# Reshaping a minibinder against a NIPSNAP domain

The target is a NIPSNAP domain-containing protein from Sphingomonadaceae.

Target sequence: MIVEERNYSFAPADIGPFLAIYEKEGVHIAKRVLGNLLGYFRTEIGPDLNEIVHLWGFEDLNDRAVRRQALWADPEWRAFAARCPSPVRQRNRLLMPTAWSPIR

Starting binder: SDEEEDKEELKKLLLEMEVVTFRNQDFFGDNYKKIMKLAKKGKIDELFDLIMKNVPPEYKEVVKEFFKFIKEKGLDIYDPMQIVIGF

A model of the two together, with the target as the first chain:
């Protein structure tokens, strides 16, 4: 399994509306198509309170590629995304679990 | 068929571009709104020039091949950019 960590920073006015729309509409589509949500967090204490962090598991890079292509071909996802506030910055990376990781 | 070959080539180019974006997060991440705005407006040449100015030389052939394929096949640049760096 590989793990994708995605970090989005928002303008202060946008993070609330993004999370509200994601909760109402986006999360169900994303969980169905991407398949393995590991965690989804909003910063409680940190240098940027308008940052979210979320993690997704995939079998490999090809599995991720197929699932992301399916996500962005999904009409409900495209309609949802068109209504979302956009992040102002992203920081994303792919991770390999260590042998002692409970997520592996 | 030509259509199946194009789908396979696009899958390859998308994966390669995804690697480029993960390796260059300080550019692609910091300029996310600008990149997606250009893509949504169909400003393919302007987007190409912006990316080429900002990636190290080792990634330039991947970017060239990706944009060449999108232009030659008349694809909407917004669709693949959503796959590559969308939320």
């Amino acid at each position: 399994m590989i793990v994708e960590e995605r970090n989005y920073s928002f303008a202060p006015a946008d993070i609330g509306p993004f999370l509200a729309i994601y909760e109402k509409e986006g999360v169900h589509i994303a969980k169905r198509v991407l398949g393995n949500l590991l965690g989804y967090f909003r910063t409680e204490i940190g240098p940027d309170l308008n940052e979210i962090v979320h993690l997704w598991g995939f079998e490999d890079l090809n599995d991720r590629a197929v699932r992301r292509q399916a996500l962005w071909a999904d009409p409900e996802w495209r309609a949802f995304a068109a209504r979302c506030p956009s992040p102002v910055r992203q920081r994303n990376r792919l991770l390999m679990p260590t042998a002692w990781s409970p997520i592996r | 068929s030509d259509e199946e070959e194009d789908k396979e080539e696009l899958k390859k180019l998308l994966l390669e571009m995804e690697v480029v974006t993960f390796r260059n997060q300080d550019f692609f991440g910091d300029n996310y709104k600008k990149i997606m705005k250009l893509a949504k407006k169909g400003k393919i040449d302007e987007l190409f020039d912006l990316i080429m100015k900002n990636v190290p030389p080792e990634y330039k052939e991947v970017v060239k091949e990706f944009f060449k394929f999108i232009k030659e096949k008349g694809l909407d640049i917004y669709d693949p950019m959503q796959i590559v760096i969308g939320f």

The structures here are computed, and every effect on binding is likewise a prediction, not a measurement.

## The target's arginines

The first step gives the binder histidine in place of Gln25 and tryptophan in place of both Asp30 and Asp79. Predicted affinity is far lower. The aspartates form salt bridges with the target's Arg91 and Arg78, whereas the neutral tryptophans only rest against its surface. Losing that charge pairing is a likely cost, and the starting design remains the template for further substitutions.

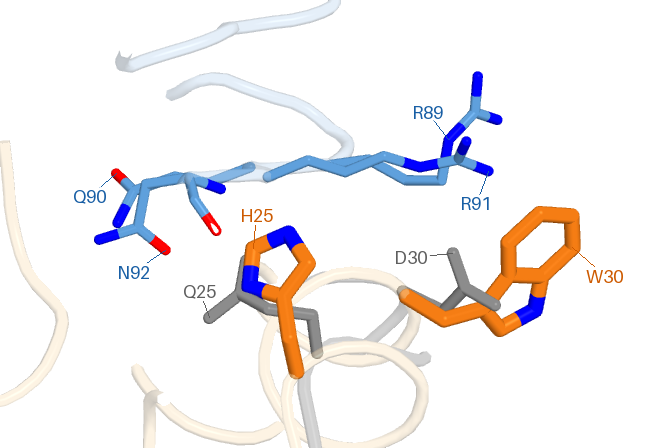
Histidine at binder position 25 and tryptophan at 30 near target Arg89, Arg91 and Asn92, with old side chains gray, new ones orange and target residues blue. Throughout, dashed lines are the polar contacts of just the one model drawn; only those that persist from model to model count as bonds in the text.

With tyrosine in place of the binder's Ile83 and serine in place of Gly86, the predicted effect is strongly negative. Tyrosine keeps the isoleucine's contacts, but the backbone at 86, which hydrogen-bonds to target Arg6 and Arg68, now holds only Arg6. Several contacts of the binder's first helix also vanish, suggesting that extra bulk shifts the fit.

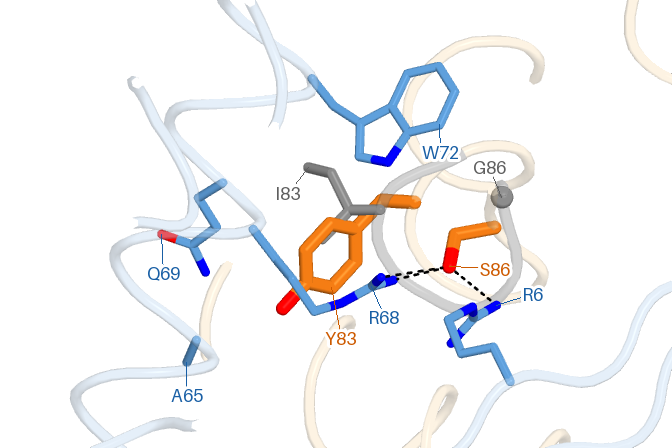
Tyrosine at binder position 83 and serine at 86 near target Arg6, Arg68 and Trp72.

Next come aspartate in place of the binder's Lys33, isoleucine in place of Gln82 and threonine in place of Ile83. Predicted affinity decreases. The short aspartate hardly reaches target residues 86 to 88, where the lysine lay. Positions 82 and 83 lose their backbone hydrogen bonds to target Arg68 and Trp72, so side-chain substitutions can disturb main-chain contacts too.

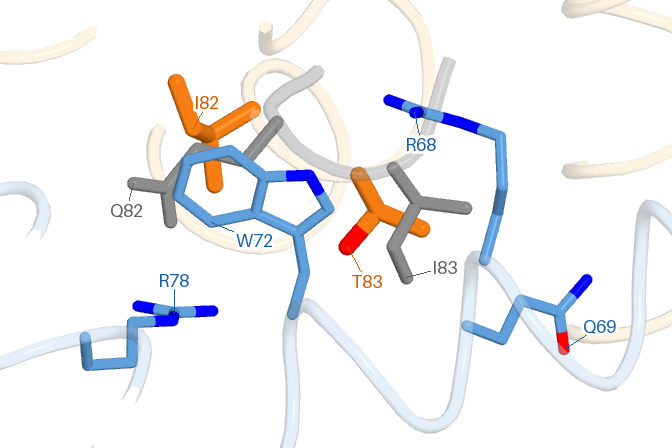
Isoleucine at binder position 82 and threonine at 83 near target Arg68, Gln69 and Trp72.

## The aromatic pocket and its surroundings

Phenylalanine in place of the binder's Leu15, with asparagine in place of Phe87, is expected to hurt badly. Position 15 still touches target Leu61. At 87, the ring had occupied a pocket formed by target Tyr8, Phe18, Trp77, Phe80, Ala81 and Cys84, and asparagine packs against only Tyr8. A polar amide is probably a poor match for such hydrophobic surroundings.

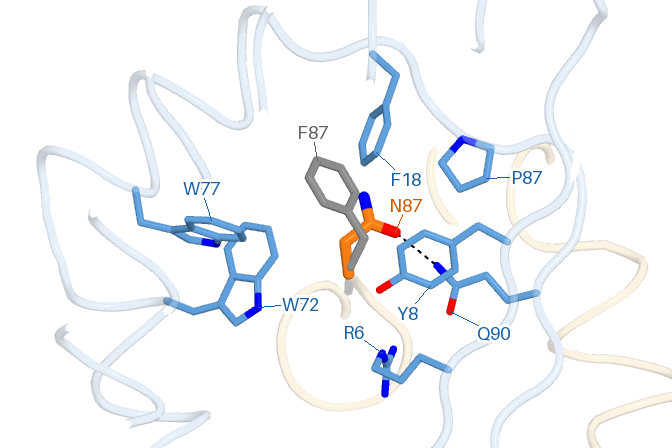
Asparagine at binder position 87 near target Tyr8, Phe18 and Trp77.

The binder then takes alanine in place of Leu15, glutamate in place of Asp30 and phenylalanine in place of Tyr32, and predicted affinity is lower. Phenylalanine preserves the tyrosine's packing, but alanine loses target Leu61. Glutamate lies against target Arg89 and forms no salt bridge with Arg91, so keeping a charge does not guarantee keeping its partner.

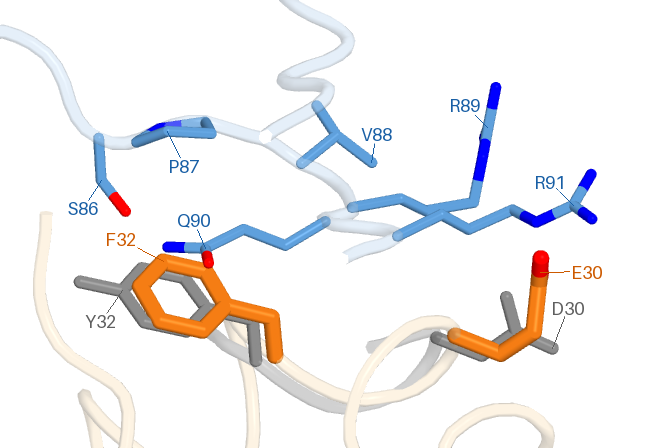
Glutamate at binder position 30 and phenylalanine at 32 near target Pro87, Arg89 and Arg91.

For proline in place of the binder's Lys33, tyrosine in place of Gln82 and threonine in place of Ile83, the predicted effect is negative. Proline retains only Val88 of the lysine's target contacts. Position 82 again loses its backbone bonds, and threonine again fails to reach target Trp72, hinting that this ring needs a larger neighbor.

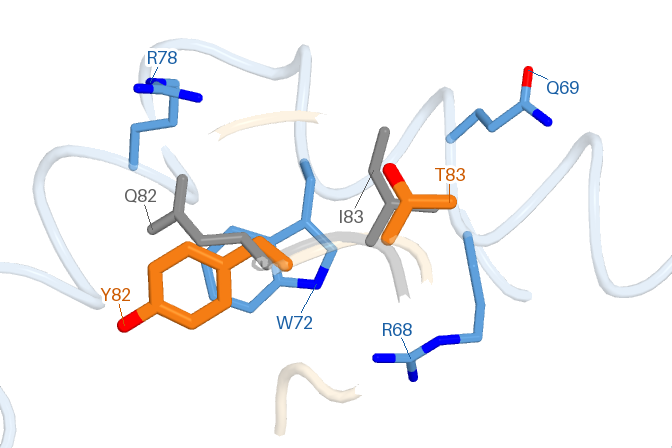
Tyrosine at binder position 82 and threonine at 83 near target Arg68, Gln69 and Trp72.

With threonine in place of the binder's Glu18, asparagine in place of Gln82 and leucine in place of Phe87, predicted affinity increases. Position 18 gives up its salt bridge with target Arg64, while asparagine keeps the glutamine's contacts. Leucine stays against target Tyr8, Phe18 and Cys84 and adds Pro87. New hydrogen bonds run from the binder's backbone at 87 and 84 to target Arg68 and Arg64, respectively. The tail may sit better, though no single substitution can be credited. All three enter the template.

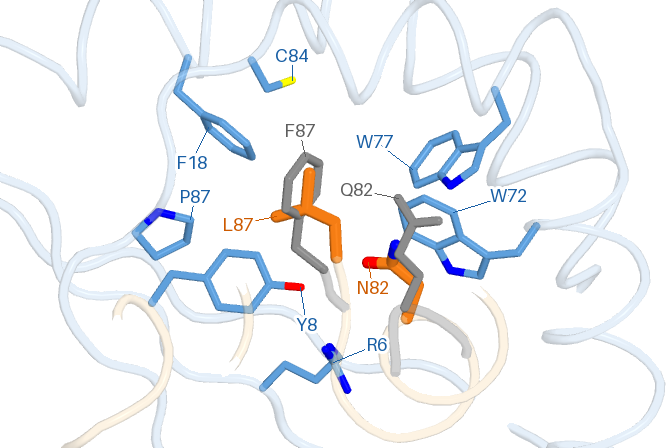
Leucine at binder position 87 and asparagine at 82 near target Tyr8, Phe18, Trp72 and Cys84.

## Along the target's strand

Asparagine in place of the binder's Gln25, with proline in place of Lys33, leaves predicted affinity about the same. The shorter amide still hydrogen-bonds to the backbone of target Asn92, and proline touches target Val88, the lysine's only partner in this template. Neither is carried forward.

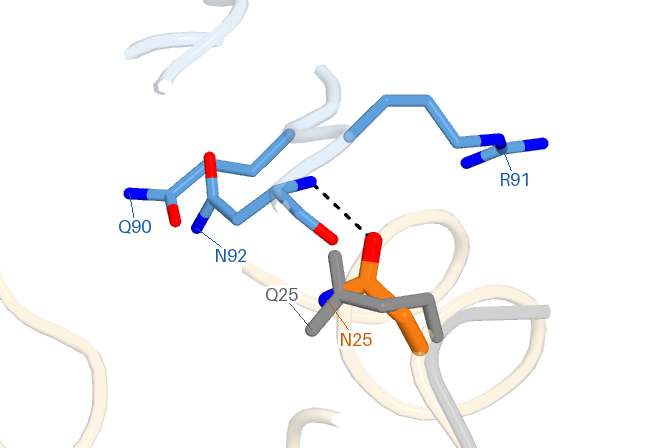
Asparagine at binder position 25 near target Gln90, Arg91 and Asn92.

Glutamate in place of the binder's Asp26 and aspartate in place of Tyr32 are together expected to hurt. Position 26 loses a salt bridge with target Arg91. At 32, a hydrogen bond to target Gln90 replaces the ring's packing against Pro87 and Gln90, probably a poor exchange for that covered surface.

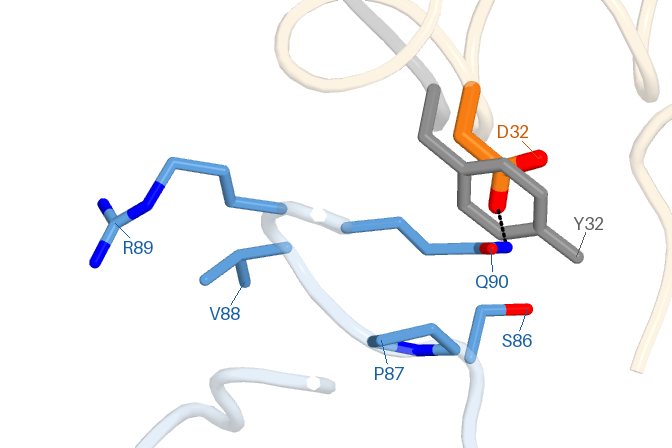
Aspartate at binder position 32 near target Pro87 and Gln90.

When the binder carries lysine in place of both Gly29 and Ile83, predicted affinity decreases sharply. Position 29 keeps its main-chain hydrogen bond with target Gln90, but both 82 and 83 lose theirs to target Arg68. Added positive charge may be unwelcome on this arginine-rich face.

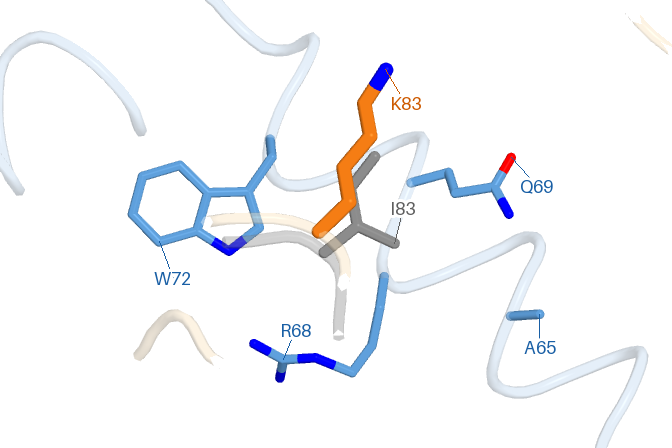
Lysine at binder position 83 near target Arg68, Gln69 and Trp72.

Leucine in place of the binder's Phe22 and alanine in place of Leu87 have a roughly neutral predicted effect. Position 22 keeps target Asn92 and Arg93 but loses Glu4, Arg64 and Leu94. Alanine keeps only target Tyr8 and Pro87. The contacts do not explain why these losses cost so little, but filling the pocket appears optional. The template stands.

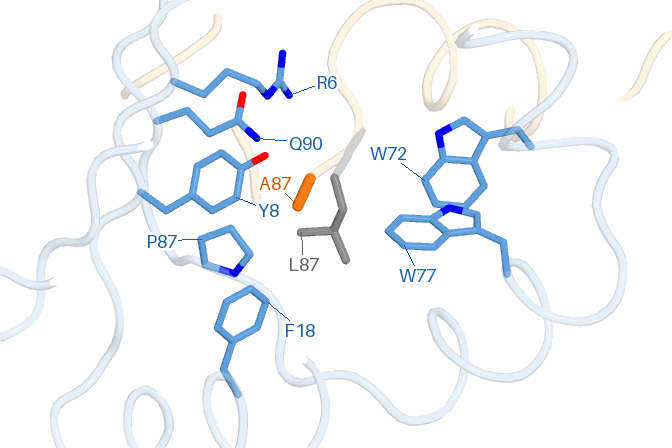
Alanine at binder position 87 near target Tyr8, Phe18 and Pro87.

Combining leucine in place of the binder's Phe22, asparagine in place of Gln25 and glutamate in place of Asp26 leaves predicted affinity essentially unchanged, and the template with it. Leucine again covers less of the target, asparagine holds the Asn92 bond, and glutamate drifts from Arg91. That salt bridge seems dispensable, which points to the loss of Tyr32 in the earlier pairing with Glu26.

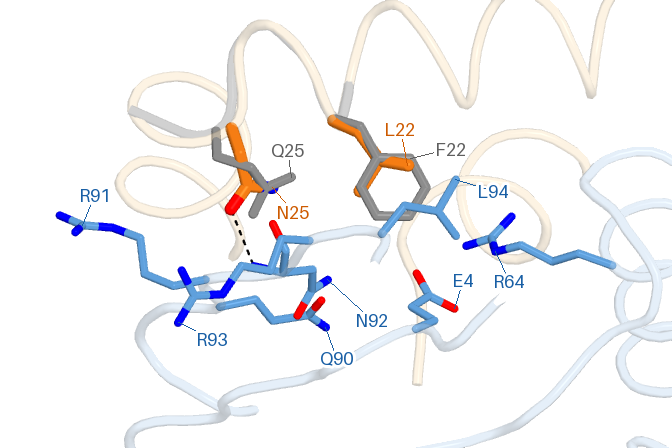
Leucine at binder position 22 and asparagine at 25 near target Arg91, Asn92 and Arg93.

## The binder's first helix

Valine in place of the binder's Leu15, with glutamate in place of Asp26, gives higher predicted affinity. Valine keeps target Leu61 and Asn62 but leaves Ala65, and glutamate again scarcely meets Arg91. The binder's Thr18 now packs against target Arg64, while Phe22 moves off it. The smaller side chain may let the helix settle differently, but the contacts offer no clear explanation. Both substitutions join the template.

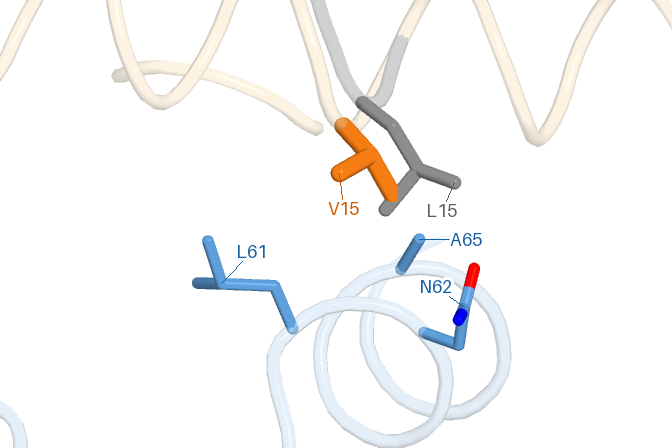
Valine at binder position 15 near target Leu61, Asn62 and Ala65.

With tyrosine in place of the binder's Phe22 and glutamate in place of Gln25, the predicted effect is negative. Tyrosine adds hydrogen bonds to target Glu4 and Arg64, and glutamate forms a salt bridge with Arg91. However, position 25 loses the target's Asn92 backbone, binder Gly29 loses Gln90, and binder Thr18 loses Arg64. The new polar contacts apparently do not compensate.

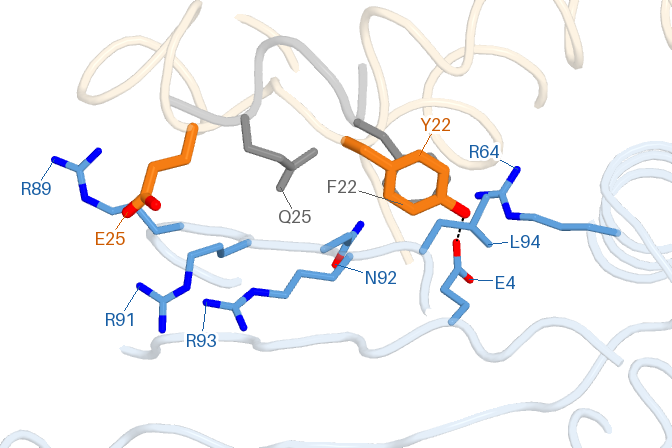
Tyrosine at binder position 22 and glutamate at 25 near target Glu4, Arg64, Arg91 and Asn92.

Predicted affinity is much lower with asparagine in place of the binder's Phe22 and tryptophan in place of Tyr32. Asparagine hydrogen-bonds to the backbone of target Leu94 but abandons Glu4, Asn92 and Arg93, while tryptophan loses target Pro87. The intervening binder residues Gln25 and Gly29 also lose their hydrogen bonds, suggesting that this stretch loosens from the strand.

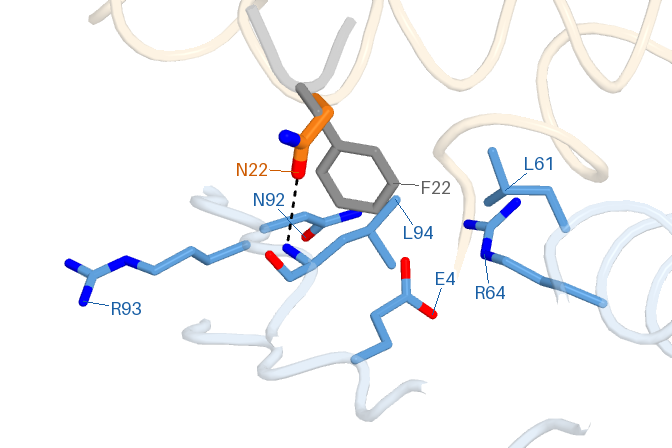
Asparagine at binder position 22 near target Glu4, Asn92, Arg93 and Leu94.

Isoleucine in place of the binder's Thr18, tyrosine in place of Phe22 and aspartate in place of Tyr32 are expected to hurt. Isoleucine touches target Arg64 but lacks the hydroxyl to hydrogen-bond with it. Tyrosine bonds to target Glu4 while losing Arg93, and aspartate again leaves Pro87. Any of these could contribute.

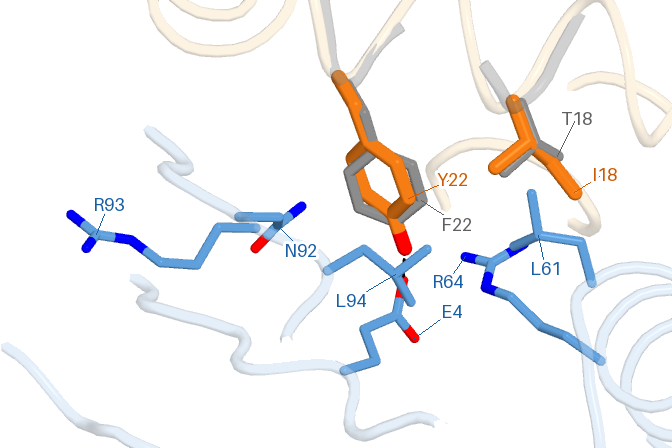
Isoleucine at binder position 18 and tyrosine at 22 near target Glu4, Arg64 and Arg93.

## What the target favors

The best design carries Val15, Thr18, Glu26, Asn82 and Leu87. Its modelled interface is confident, and its predicted affinity is far higher than at the start.

Final binder: SDEEEDKEELKKLLVEMTVVTFRNQEFFGDNYKKIMKLAKKGKIDELFDLIMKNVPPEYKEVVKEFFKFIKEKGLDIYDPMNIVIGL

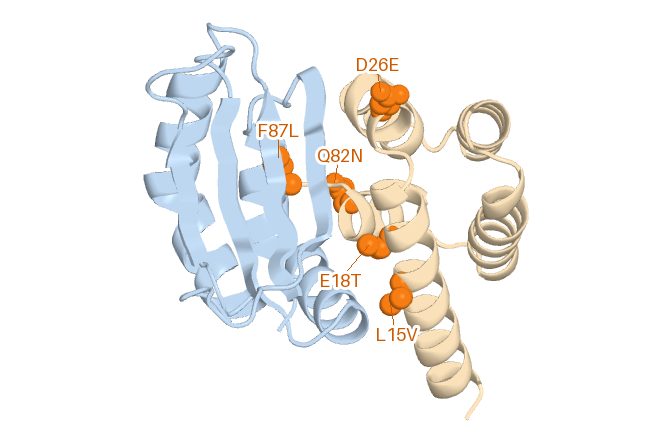
The final complex, with the target pale blue, the binder pale orange and side chains that differ from the start as orange spheres.

Because substitutions came in groups, preferences at single positions are inferences. At the binder's tail, the predictions favor keeping the backbone of residues 82 to 87 hydrogen-bonded to target Arg6, Arg64, Arg68, Trp72 and Gln90. That goes with an amide at 82, isoleucine at 83, glycine at 86 and a nonpolar side chain at 87, which need not be large.

Along the target's strand, they favor phenylalanine or leucine at binder position 22, a neutral amide at 25 for the Asn92 backbone, glycine at 29 beside Gln90 and tyrosine at 32 against Pro87. Binder aspartates 30 and 79 pair with target Arg91 and Arg78, while valine at 15 and threonine at 18 suit target Leu61 and Arg64.

The predictions argue against removing those aspartates, adding lysines at 29 and 83, putting asparagine at 22 or 87, and trading hydrogen bonds to the target's backbone for new side-chain contacts.